Q: The target is a DUF4351 domain-containing protein from Cyanophyceae.

Target sequence: MRLDMAVLRESPWYQEIEQRGIQQGVQQGARQQLIRVLRRRFGEISQEVEARLEGESVEQLENLMDSAIAVSSLNEFVVILFR

Starting nanobody: QVQLVESGGGPVEAGGSLRLSCAASGRTSDIDTFAWFRQAPGKEREFLSVLAWKSGYTSIADSVKGRFTMSRDPAKITVYLQMNGLKPEDTAVYYCAAYRWSGSSRVLADGAYEDWGQGTQVTVSS

A: All structures and binding effects here are computed, not measured, and may be mistaken.

Q: Numbering each chain sequentially, what happens when the nanobody takes T33F in CDR1, S59R in CDR2 and A109V in CDR3?

A: This mutant is predicted to be severely damaging, with no reliable placement on the target. Originally, T33 makes no stable contact, S59 hydrogen-bonds to target N75, and A109 grazes target E76. All three grow, so crowding is plausible, but none can be singled out.

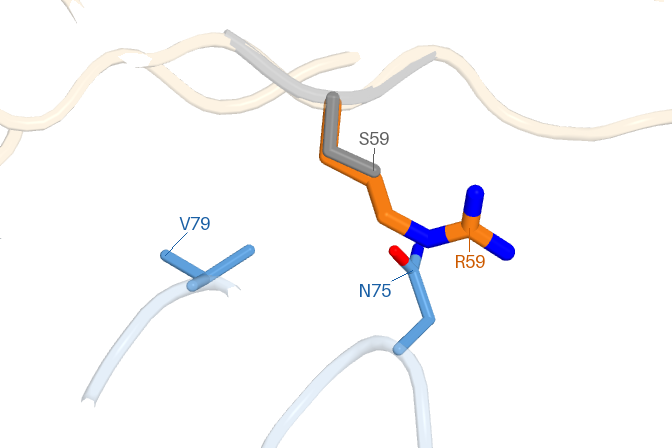
S59R near target N75 and V79, overlaid on the earlier pose, with the old side chain gray, the new one orange and target residues blue. Here and below, any dashes link polar atoms that lie close in one sampled model; the discussion ignores those that don't recur across predictions.

Q: What about R106H in CDR3?

A: It underperforms in silico. R106 hydrogen-bonds to target S72 and forms a salt bridge with target E76. Histidine is shorter and mostly neutral, so it probably cannot do both, and the binding pose becomes uncertain.

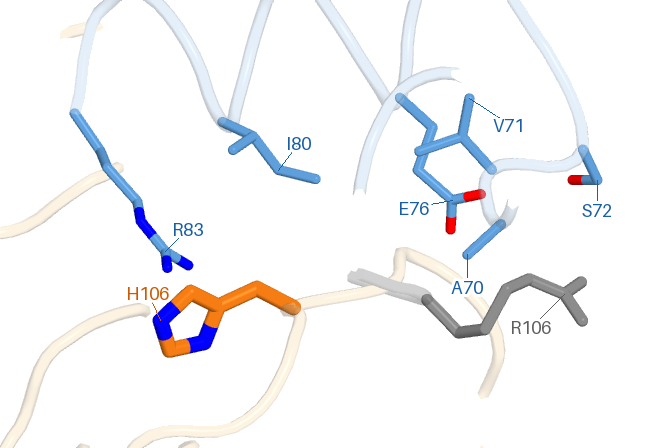
R106H near target S72 and E76, overlaid on the earlier pose.

Q: And A52D in CDR2?

A: Heavy damage is predicted. A52 sits against target R83, and although aspartate might seem a natural partner for arginine, no dependable complex emerges. The spot may be too tight for a charged group.

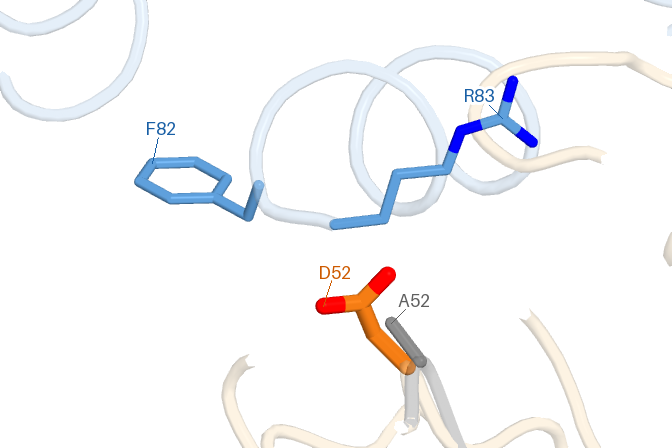
A52D near target F82 and R83, overlaid on the earlier pose.

Q: How does Y57G, also in CDR2, fare?

A: It underperforms badly in silico. The ring of Y57 covers a hydrophobic patch formed by target V78, V79 and F82. Glycine leaves nothing to cover it, which likely explains why the nanobody finds no clear position.

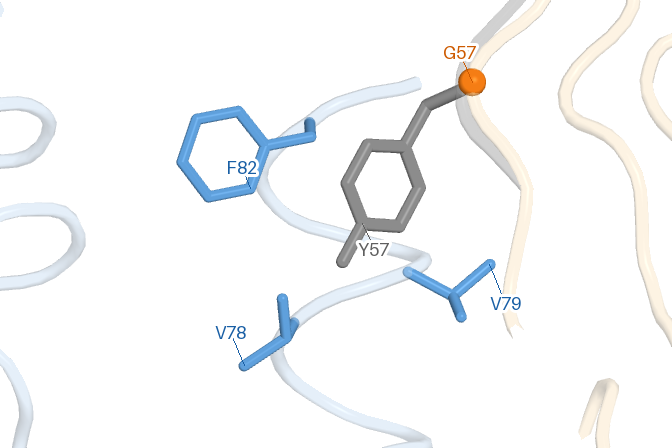
Y57G near target V78, V79 and F82, overlaid on the earlier pose.

Q: Suppose S59T is combined with S105H and L108M in CDR3.

A: The combination is predicted to be advantageous and becomes the best design so far. T59 trades the hydrogen bond to target N75 for contact with target V79. H105 keeps serine's hydrogen bond and contact with target S67, and also reaches D66 and A70 on that helix. M108, like leucine, rests against target N75 and E76, with a backbone hydrogen bond to E76. Histidine's wider reach may help, but this mutant cannot separate the contributions.

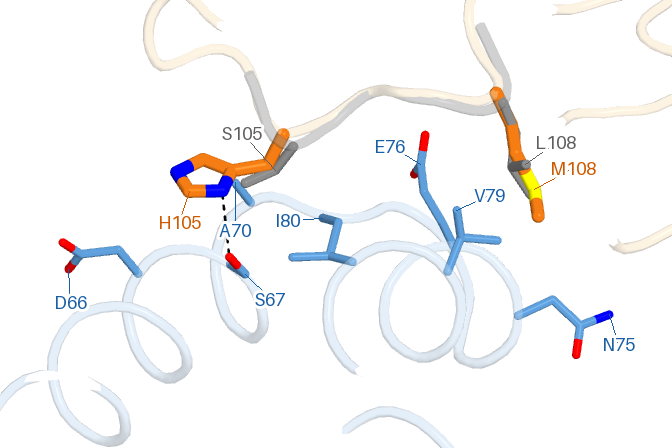
S105H and L108M with target D66, S67, A70, N75 and E76.

Q: With those three carried forward, what does T33Y do?

A: It is predicted to be very damaging, leaving no trustworthy pose. T33 has no lasting target contact to lose, so the ring may instead crowd the interface or distort CDR1. That would also fit the earlier mutant containing F33.

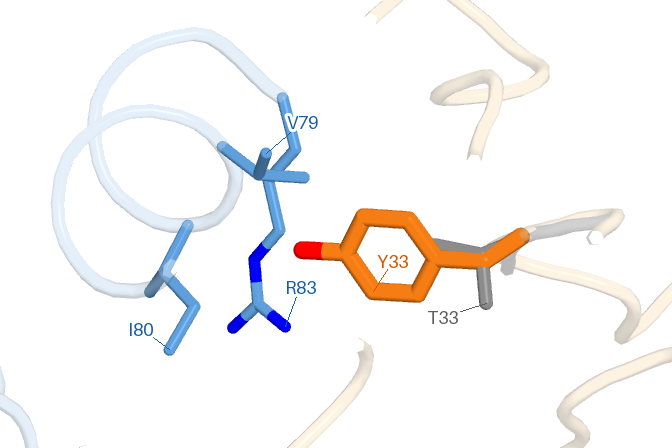
T33Y near target V79, I80 and R83, overlaid on the earlier pose.

Q: What if Y57A accompanies the reversions H105S and M108L?

A: The mutant falls far below the best design so far in silico, and its placement is unresolved. It gives up histidine's wider contacts and the ring over target V78, V79 and F82. Since the starting nanobody docks with S105 and L108, Y57A is the likeliest cause, though it is not isolated.

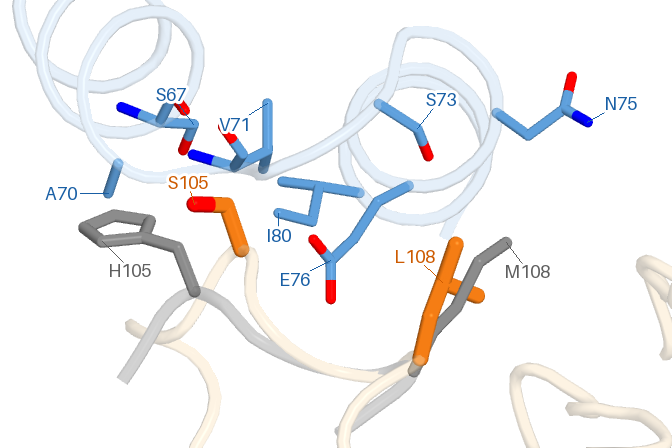
H105S and M108L near target S67, A70, N75 and E76, overlaid on the earlier pose.

Q: How about R106T?

A: Threonine underperforms in silico. Arginine lies against target V71 and E76 while bonding to S72 and E76, whereas the short, neutral T106 holds no consistent contact. The pose shifts and the nanobody's H105 loses target A70, suggesting that arginine helps position the loop.

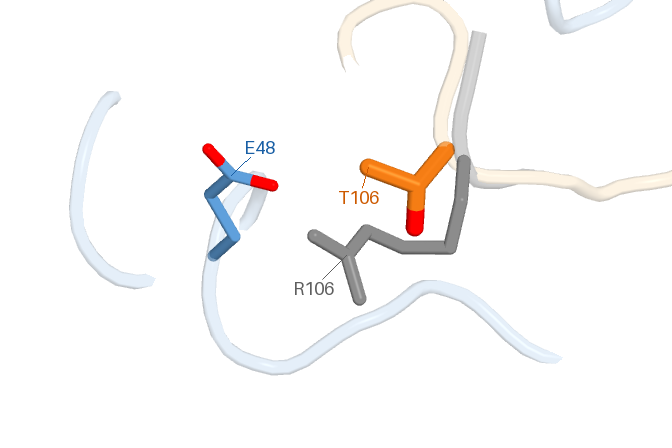
R106T with target E48, the earlier binder overlaid on the new pose.

Q: And R106K?

A: This substitution is predicted to be damaging too. Lysine hydrogen-bonds to target S72 and the backbone of target A70, but loses the salt bridge to E76 and the packing against V71 and E76. Positive charge alone seems insufficient; arginine's broad, flat end can engage several partners at once.

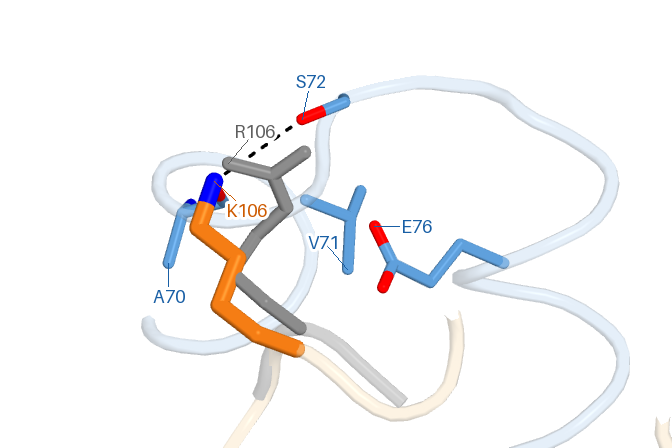
R106K with target A70, V71, S72 and E76.

Q: What comes of Y57N?

A: It underperforms sharply in silico, with no convincing complex. Asparagine is small and polar, presumably a poor replacement for a ring spanning target V78, V79 and F82.

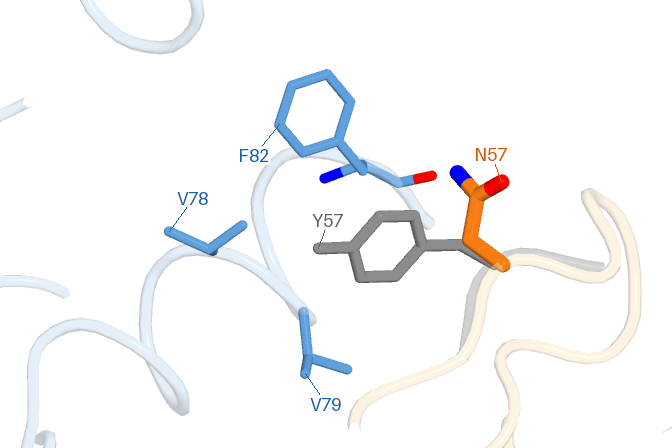
Y57N near target V78, V79 and F82, overlaid on the earlier pose.

Q: What does H105D change?

A: It is predicted to be tolerated, with about the same result, and H105 stays. Aspartate keeps the hydrogen bond and contact with target S67. It gives up target D66 and A70 but gains contact with target I80 and a salt bridge to R83, apparently an even trade.

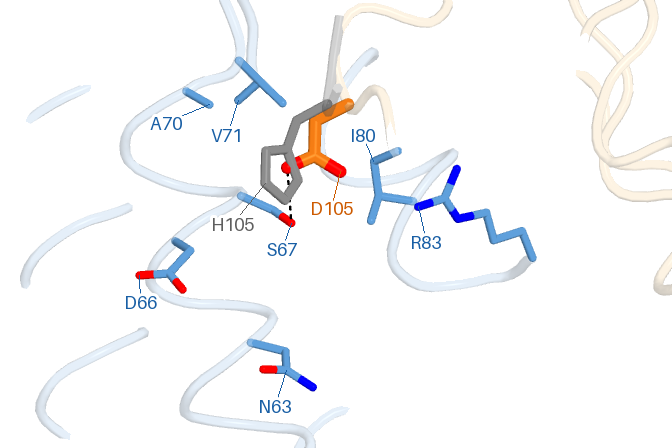
H105D with target D66, S67, A70, I80 and R83.

Q: Take R106Y, V107S and M108P together in CDR3.

A: The prediction is severe damage, with no credible pose. Tyrosine cannot form arginine's salt bridge to target E76, and serine lacks valine's hydrophobic surface for target V79 and I80. Residues 107 and 108 both bond to target E76 through their backbone, and proline has no amide hydrogen to donate. Any of these could contribute.

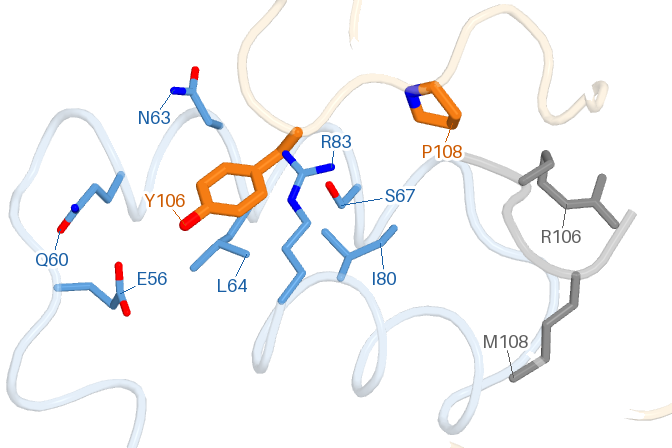
R106Y and M108P, overlaid on the earlier pose, with target residues including N63, S67, I80 and R83.

Q: What about the reversion T59S?

A: It outperforms in silico and becomes the best design so far. Threonine leans on target V79, while serine only brushes target N75 and V79, so the contacts do not explain the gain. It does suggest that the earlier improvement came from S105H, L108M or both.

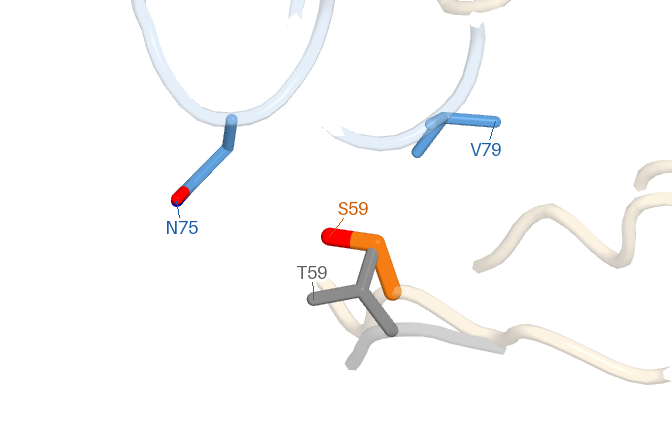
T59S with target N75 and V79.

Q: On that background, how does Y99Q in CDR3 do?

A: Y99Q is predicted to be advantageous and is carried forward. Both tyrosine and glutamine only skim target R83, but other contacts change. The nanobody's H105 exchanges target A70 for N63, and its R106 picks up A70. The benefit may be indirect, through how the loop settles.

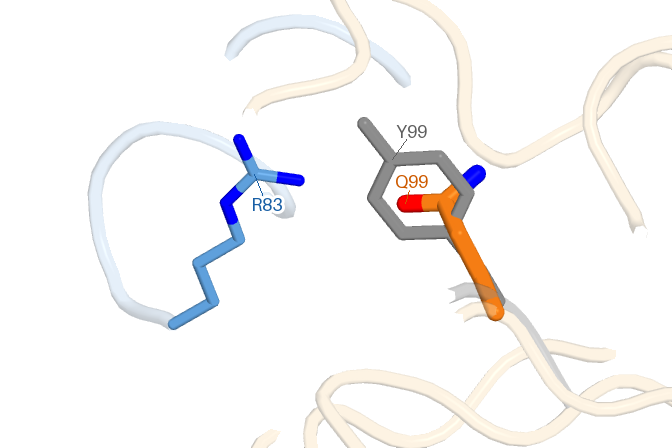
Y99Q with target R83.

Q: And S104T in the same loop?

A: It is tolerated in silico, with no real change, so S104 remains. Both residues hydrogen-bond to target R83 through their backbone, which probably makes the extra methyl group unimportant.

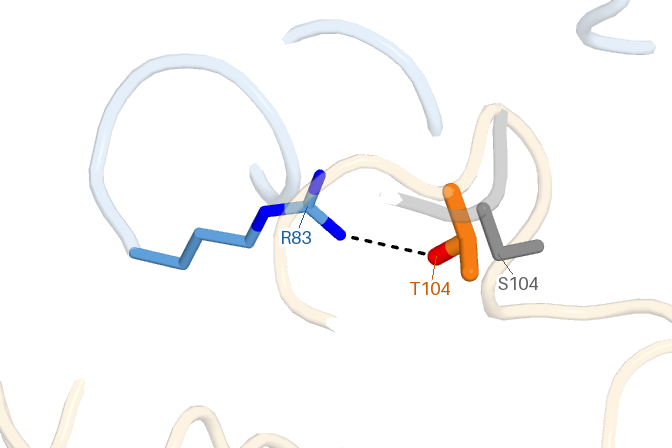
S104T with target R83.

Q: What happens with S55Y and Y57S in CDR2, plus R106E?

A: Together they are predicted to be highly damaging, and the docking is unreliable. S55 normally hydrogen-bonds to the backbone of target F82 and touches R83, where tyrosine may not fit. S57 lacks the ring for the hydrophobic patch, and E106 could repel target E76. Their separate effects are unknown.

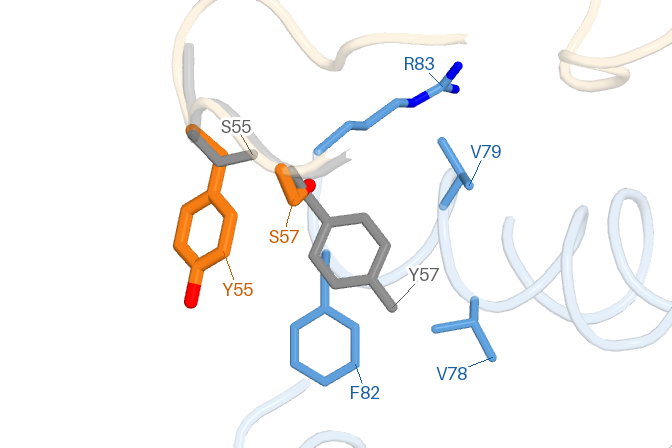
S55Y and Y57S near target V78, V79, F82 and R83, overlaid on the earlier pose.

Q: How does A52K compare?

A: It underperforms by a wide margin in silico, without a settled pose. Lysine puts a long, positive side chain where alanine meets target R83. Since aspartate also does badly, limited room or the cost of burying a charge fits better than repulsion alone.

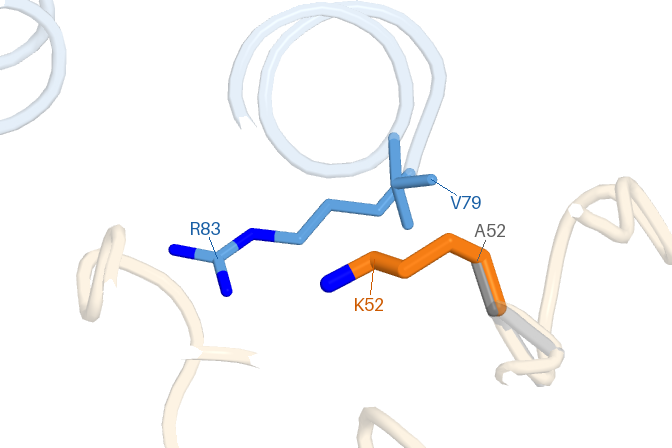
A52K near target V79 and R83, overlaid on the earlier pose.

Q: And M108V?

A: Valine is predicted to be strongly damaging, and no well-defined complex forms. Methionine, like the original leucine, lies along target N75 and E76 while its backbone bonds to E76. Valine is shorter and branches next to the backbone, so it may lose that packing or disturb the bond.

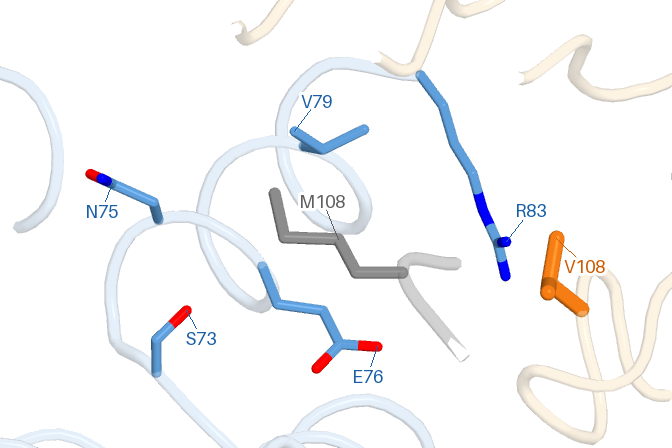
M108V near target N75, E76 and V79, overlaid on the earlier pose.

Q: Which design comes out best overall?

A: The one carrying Y99Q, S105H and L108M. It far outperforms the starting nanobody in silico, and its interface is predicted with confidence.

Final nanobody: QVQLVESGGGPVEAGGSLRLSCAASGRTSDIDTFAWFRQAPGKEREFLSVLAWKSGYTSIADSVKGRFTMSRDPAKITVYLQMNGLKPEDTAVYYCAAQRWSGSHRVMADGAYEDWGQGTQVTVSS

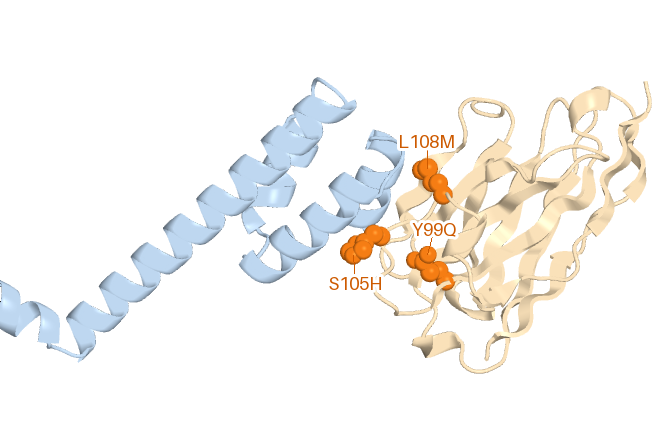
The final complex, with the target pale blue, the nanobody pale orange and the side chains that differ from the start as orange spheres.

Q: What does this target want from a binder?

A: In CDR2, the predictions favor a large ring, Y57, over target V78, V79 and F82, and a small A52 beside target R83. Serine does better than threonine at 59. The nanobody's V50 also touches target V79, S55 bonds to the backbone of target F82, and D32 in CDR1 pairs with target R83, though none is varied alone.

In CDR3, they favor arginine at 106 to engage target S72 and E76, and histidine or aspartate at 105 to bond with target S67. The backbone of 107 and 108 holds target E76, with V107 against target V79 and I80 and a longer hydrophobic side chain such as methionine at 108. Position 104 accepts serine or threonine, and glutamine is preferred to tyrosine at 99.

They argue against an aromatic ring at 33, either charge at 52, a small side chain at 57, valine at 108, and replacing R106, even with lysine.